# Substitutions in a minibinder against a YCII-related protein

The target is a bacterial YCII-related domain-containing protein.

Target sequence: MSDLPEITDAQMQEMLPSANPYSVVILRAGPKYGTAEAESVIWEHGRRNFALRAAGALSVVLPIIDDTDVCGVGIFDRDLQTTTALMEEDPGVMAGVFTFDVHPARGFPGDALPPEPV

Starting binder sequence: GLRRQLRAQRRRLRRVYKRKFIALFLIYSYQGQVVQDAAAVRAGINPARFRRRIREDKRAIRRLKRKLGRLNKELRAVSAIIARLERLIAAQ

Structure prediction before any mutation:
Amino acid sequence: MSDLPEITDAQMQEMLPSANPYSVVILRAGPKYGTAEAESVIWEHGRRNFALRAAGALSVVLPIIDDTDVCGVGIFDRDLQTTTALMEEDPGVMAGVFTFDVHPARGFPGDALPPEPV
Amino acid sequence: GLRRQLRAQRRRLRRVYKRKFIALFLIYSYQGQVVQDAAAVRAGINPARFRRRIREDKRAIRRLKRKLGRLNKELRAVSAIIARLERLIAAQ
């Protein structure tokens, strides 16, 4: 039996109104993925992700490690239009190594990748 | 047909590159953690925990390096097949 805590309807009513807007980016392999040039471009894409994290724009970045064409997921603390503009300047996107979709989303305060996996 | 075969090999190439990039990312991540954990051990910070994680990370790095070797061989094989298919198509 799972040790999950019980969540009441009252707790649900408390938690749902606190949701904040975010943007979710789904990054996929583009036409130039799988070329010799892609390796250095992917490194520069990663460098930009860390810069966006440091600026507070990219709250979560997750490289996807399965065999699909989905390469990454990003959660941006920016609106849809700003996030799209930021992604259009991504070196992997500009080079055609990646394509991306941006989705408006809502997240809950306090959500974070824990520093220690459970 | 030749174009269908080429498309299939290009999809295969993308998968091989993805697996290679993931392996490299994980190797770099584990190597950095080993360095950080070694510094913690030298400072006397939870040394039993960090010595254990260093051993685990080093084992993971070895497995990933073997995988990277296999992926590099597959990359060369798929690239050769693609080059052959491109020549055959160009000869039409």

All structures and effects here come from computation and interface scoring, not from experiment.

## 1. K18L and R49M

Q: What happens when the binder trades two positive charges for hydrophobic side chains, through K18L in helix 1 and R49M in helix 2?

A: The variant ranks far worse than the start, which remains the incumbent. Binder Lys18 had rested against target Tyr33, formed a salt bridge with Asp66 and hydrogen-bonded to the backbone of Ile64, Asp66, Thr68 and Val70. Binder Arg49 had paired with target Glu116. The variant cannot be placed reliably, and neither substitution can be blamed alone.

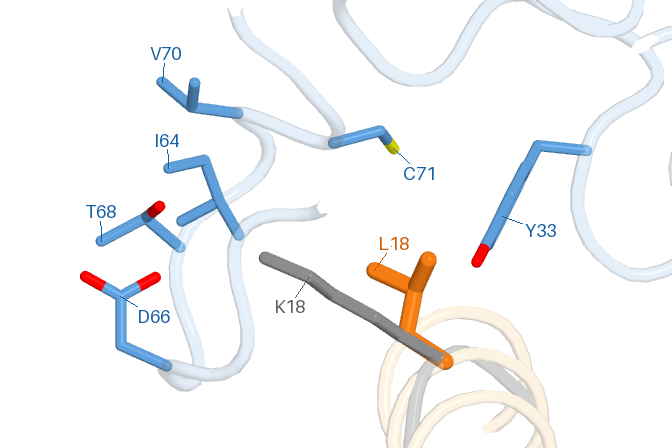
K18L laid onto the earlier pose, with the old side chain gray, the new one orange and target residues, including Tyr33 and Asp66, blue. The close-ups each come from a single predicted structure, whose polar contacts are dashed; the text counts only contacts that most of the models share.

## 2. Y17Q

Q: How does a flexible amide compare with an aromatic ring when Y17Q alters helix 1?

A: It is inferior by the score and is dropped. Binder Tyr17 had lain against target loop residues Gly34 and Thr35. The new binding geometry is uncertain, but glutamine plausibly offers this loop too little nonpolar surface.

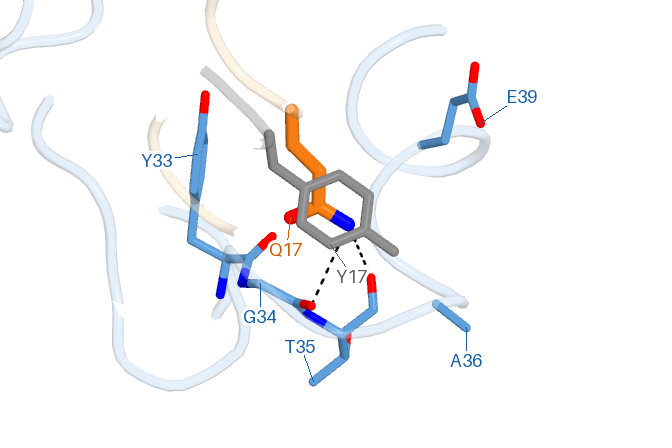
Y17Q beside target Tyr33, Gly34 and Thr35.

## 3. K18W

Q: What does the bulky indole of K18W do in helix 1?

A: The substitution is computed to be unfavorable, so lysine stays. No dependable pose emerges. Tryptophan presumably cannot replace an ammonium group that serves both target Asp66 and the surrounding backbone.

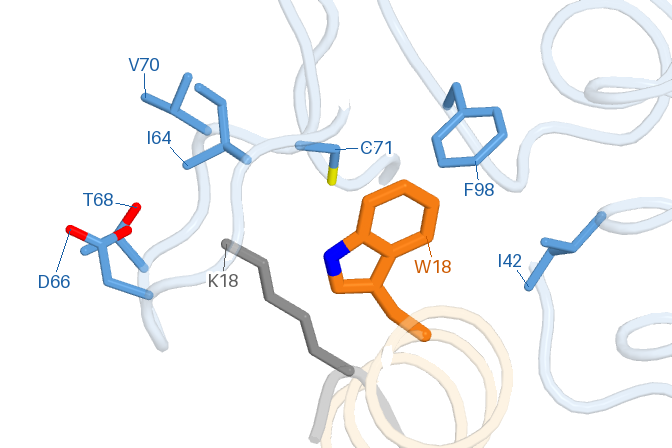
K18W among target Ile64, Asp66, Thr68 and Val70.

## 4. Y17F

Q: What if Y17F keeps the ring and removes only its hydroxyl?

A: This is predicted to be beneficial, and the variant becomes the incumbent. Binder Phe17 keeps target Gly34, leaves Thr35 and reaches Tyr33 and the helical Ala38, Glu39 and Ile42. The less polar ring seems to settle better between loop and helix. Meanwhile, binder Leu13 picks up target Gly34, and binder Phe21 loses target Tyr33 and Glu39.

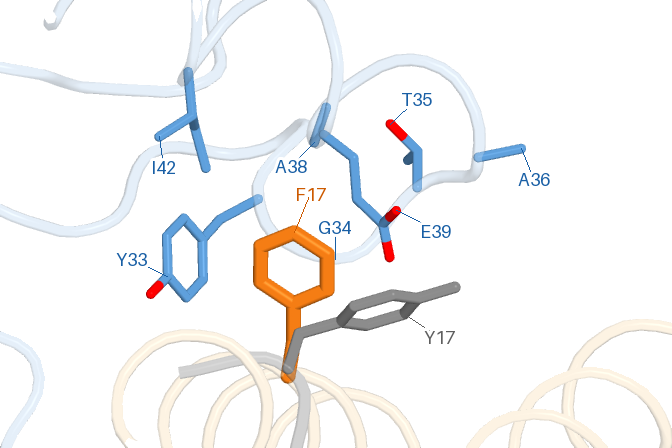
Y17F with target Tyr33, Gly34, Ala38, Glu39 and Ile42.

## 5. R14K and F17L

Q: How does helix 1 respond to R14K with F17L, preserving charge at one site and hydrophobicity at the other?

A: The pair is predicted to be severely damaging and is discarded. Binder Arg14 had touched target Tyr33 and paired with Asp69, while binder Phe17 had spanned the target's loop and helix. Leucine may be a poor substitute for a flat ring, but the pose is unreliable and this variant does not separate the substitutions.

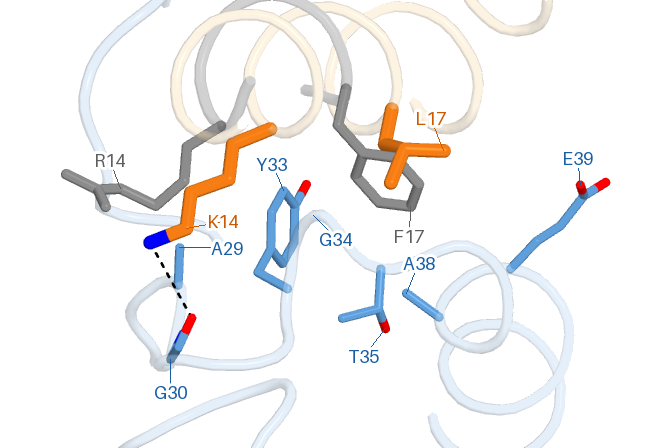
F17L and R14K near target Tyr33, Gly34 and Glu39.

## 6. F21M

Q: What follows when F21M replaces the ring one helical turn along with a flexible thioether?

A: The variant is superior by the score and takes over as incumbent. Binder Phe21 had touched only target Ile42, whereas Met21 also meets target Glu39. A pliable chain may fit more easily beside binder Phe17.

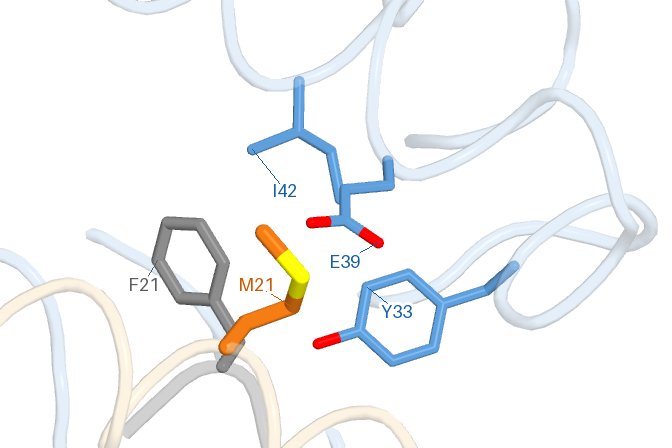
F21M facing target Tyr33, Glu39 and Ile42.

## 7. R14K

Q: What does R14K do on its own?

A: It is predicted to be neutral, and the incumbent keeps arginine. Binder Lys14 still leans on target Tyr33 but loses the salt bridge to Asp69, which therefore looks dispensable. This points to F17L as the likelier problem in variant 5, although the background now includes F21M.

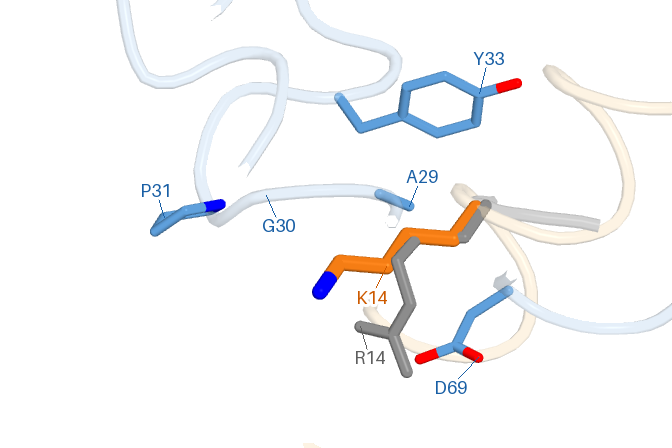
R14K near target Tyr33 and Asp69.

## 8. Y28I

Q: Farther along helix 1, how does the shorter, branched side chain of Y28I fare?

A: It ranks about the same and is not adopted. Binder Tyr28 lies against Trp43 in the target's helix, which isoleucine only grazes. That aromatic contact apparently contributes little.

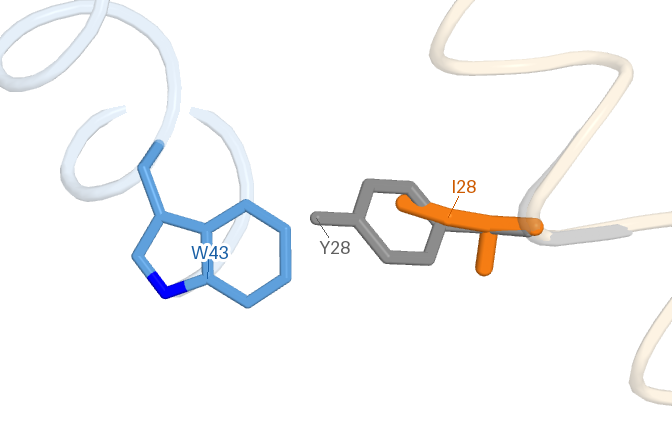
Y28I next to target Trp43.

## 9. R14K and R49F

Q: What if R14K is joined by R49F, which puts a ring on helix 2?

A: The combination is predicted to be tolerated, with no gain to displace the incumbent. Binder Lys14 again keeps target Tyr33 and gives up Asp69. Neither residue at binder position 49 makes a lasting contact here, and binder Arg53 loses its salt bridge to target Glu116 at no evident cost.

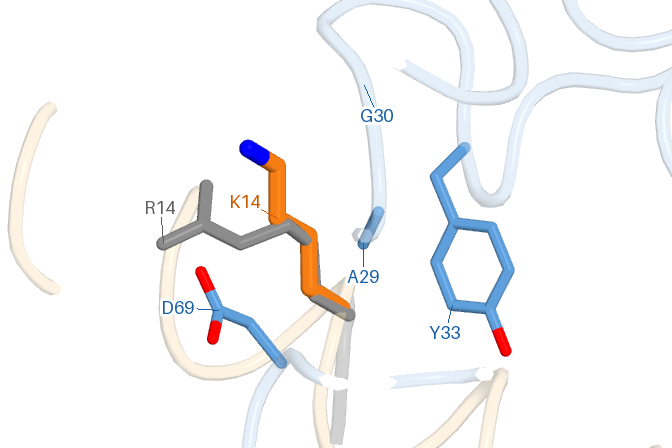
R14K with target Ala29, Gly30, Tyr33 and Asp69.

## 10. K18Q

Q: How does a polar but uncharged residue, introduced by K18Q, compare with lysine?

A: It ranks worse and is set aside. Binder Gln18 touches and hydrogen-bonds to target Tyr33, but the backbone bonds and the Asp66 salt bridge disappear. Binder Arg14 also loses target Asp69. Polarity without charge seems insufficient for this acidic loop.

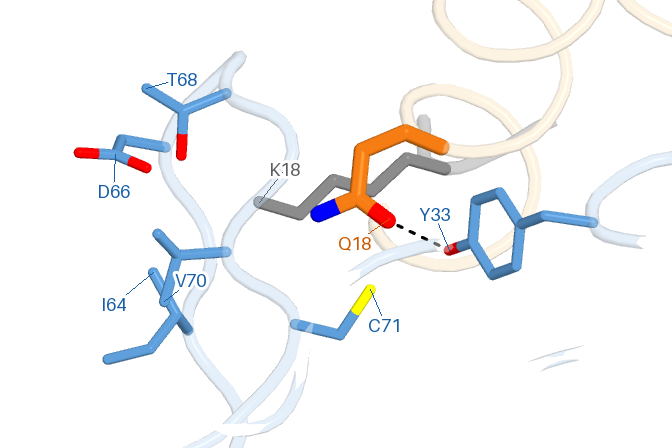
K18Q amid target Tyr33, Ile64, Asp66 and Val70.

## 11. L13F and F17E

Q: What results when L13F adds a ring to helix 1 and F17E exchanges another for an acid?

A: The pair is computed to be highly unfavorable, and the incumbent stands. Binder Leu13 and Phe17 had both covered target Gly34, and the variant has no trustworthy placement. A carboxylate near target Glu39 and Ile42 could suffer repulsion and lose hydration, though L13F may also contribute.

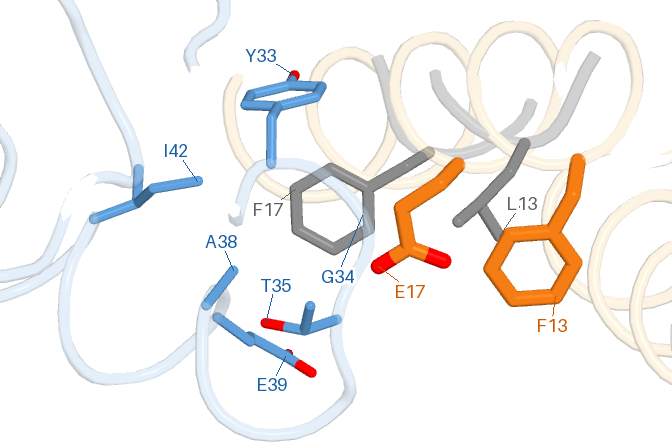
F17E and L13F by target Gly34, Glu39 and Ile42.

## 12. K18Q and R53K

Q: How does K18Q behave alongside R53K, which conserves a charge on helix 2?

A: This variant is inferior by the score, and neither substitution is kept. Binder Gln18 again holds only target Tyr33, and binder Lys53 lacks arginine's bridge to target Glu116. Binder Arg19 and Phe25 gain packing against target Asp67 and Ile65, respectively, while binder Arg14 leaves target Tyr33. Given variant 10, K18Q could account for the decline.

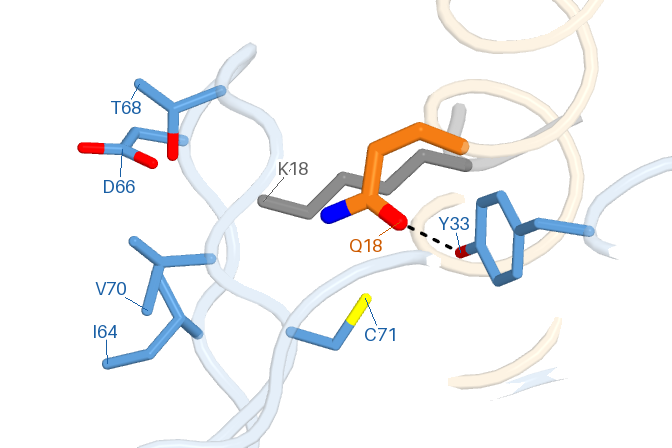
K18Q near target Tyr33, Asp66 and Thr68.

## 13. I22V and S79W

Q: What comes of trimming a helix 1 side chain with I22V while enlarging one on helix 2 with S79W?

A: Together they are predicted to be advantageous, and both enter the incumbent. Binder Val22 retains isoleucine's contact with target Ile65. Where serine had no stable partner, binder Trp79 hydrogen-bonds to the backbone of target Gly34 and covers Thr35 and Ala36. This added patch is a plausible explanation, but neither substitution is tested alone.

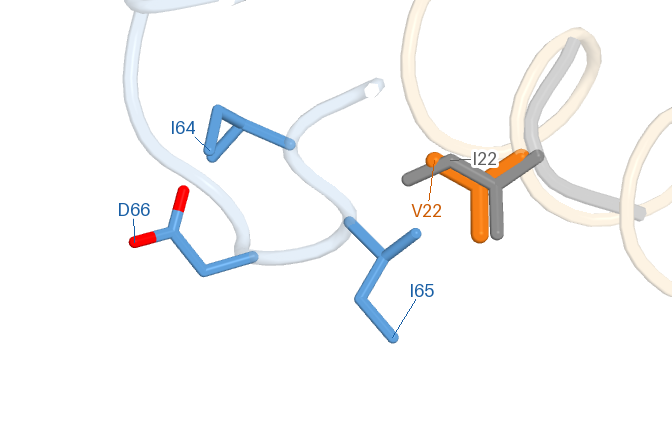
I22V beside target Ile64, Ile65 and Asp66.

## 14. F17S

Q: What is the effect of a small polar side chain, placed in helix 1 by F17S?

A: The prediction is that it is deleterious, so phenylalanine remains. Of the ring's target partners, binder Ser17 keeps only Tyr33, probably leaving the space beside Ala38 and Ile42 unfilled. Binder Arg14 loses target Tyr33 and binder Trp79 loses target Thr35, although binder Lys18 gains target Cys71.

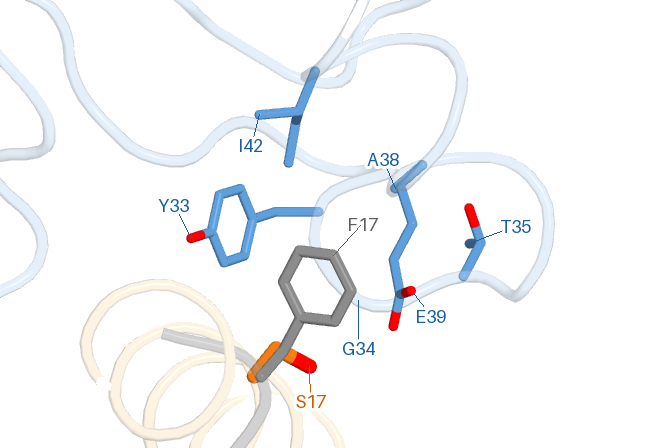
F17S with target Tyr33, Ala38 and Ile42.

## 15. K18W

Q: How does K18W fare now that the binder carries Phe17, Met21, Val22 and Trp79?

A: It ranks far worse than the incumbent and is rejected. Once more, no convincing pose is found. The intervening substitutions apparently cannot make up for lysine's bonds to the target's acidic loop.

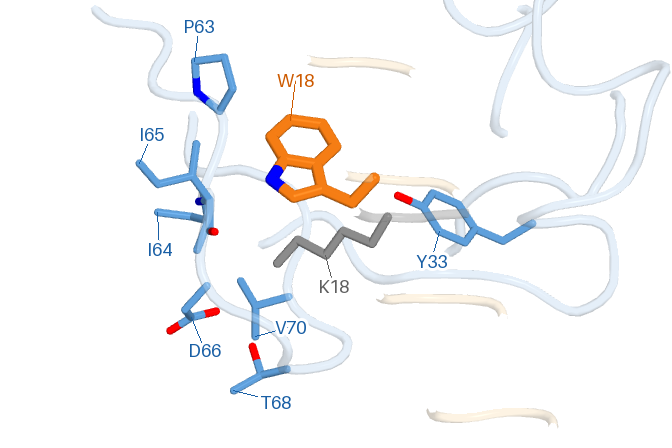
K18W near target Tyr33, Ile65 and Asp66.

## 16. R49N

Q: What changes when R49N puts a short amide on helix 2?

A: The effect is predicted to be neutral, leaving the incumbent in place. Binder Arg49 here hydrogen-bonds to the backbone of target Val118, whereas asparagine finds no persistent partner. Arginine's contacts vary between incumbents, which suggests a peripheral role.

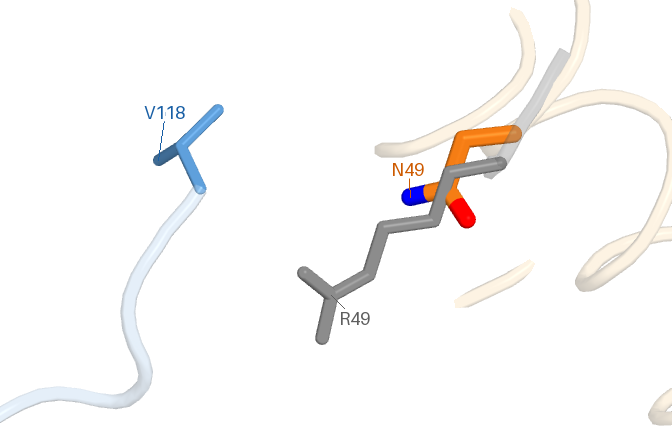
R49N next to target Val118.

## 17. K18L

Q: What does K18L do without an accompanying substitution?

A: It is computed to be strongly unfavorable and is not retained. Binder Leu18 touches target Ile65 but forfeits all of lysine's contacts, presumably because a hydrocarbon cannot satisfy the polar loop. Binder Arg15 and Leu24 gain target Asp67 and Glu39, respectively, while binder Arg19 loses its bridge to target Asp67 and binder Phe25 leaves target Pro63.

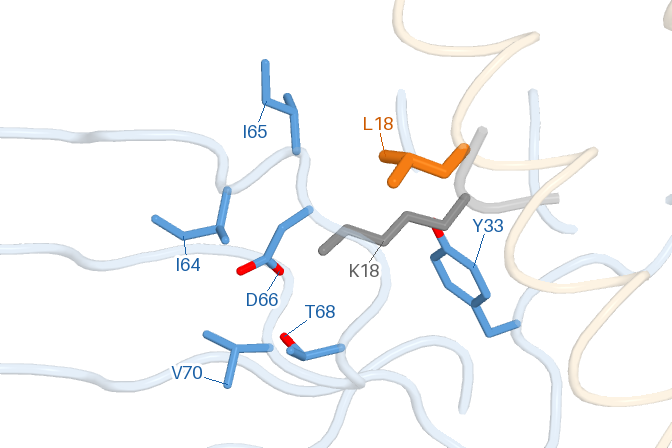
K18L among target Tyr33, Ile65 and Asp66.

## What the target wants

The best design carries Y17F, F21M, I22V and S79W. It ranks far better than the start, and its interface is predicted with confidence.

Final binder sequence: GLRRQLRAQRRRLRRVFKRKMVALFLIYSYQGQVVQDAAAVRAGINPARFRRRIREDKRAIRRLKRKLGRLNKELRAVWAIIARLERLIAAQ

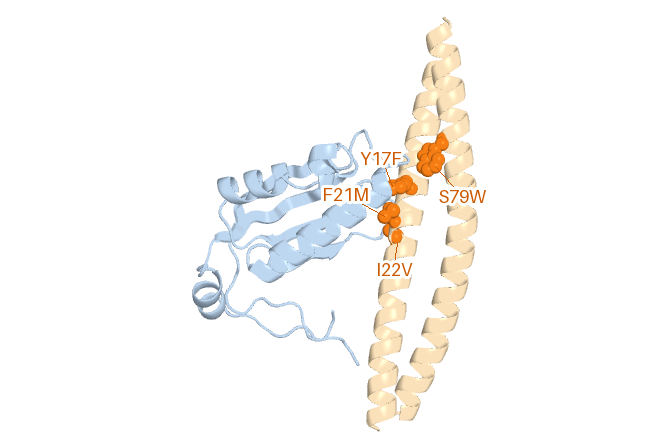
The final complex, with the target pale blue, the binder pale orange and side chains that differ from the start as orange spheres.

The predictions favor an interface built on two neighbors in binder helix 1. Position 18 calls for lysine, whose charged tip engages target Asp66 and the loop backbone from Ile64 to Val70. Leucine, tryptophan and glutamine all rank worse there. Position 17 calls for phenylalanine, a nonpolar ring lying between target Tyr33 and Ile42. Polar residues are disfavored at that site, as probably are leucine and glutamate, which appear only in double substitutions.

Around this center, the predictions favor flexible, hydrophobic binder Met21 against the target's helix. They also favor, as a pair, binder Val22 against target Ile65 and binder Trp79 over target Gly34 to Ala36. Binder positions 14, 28 and 49 tolerate the replacements tried, even when contacts are lost. The substitutions to avoid are those that sacrifice the binder's lysine at 18 or its ring at 17.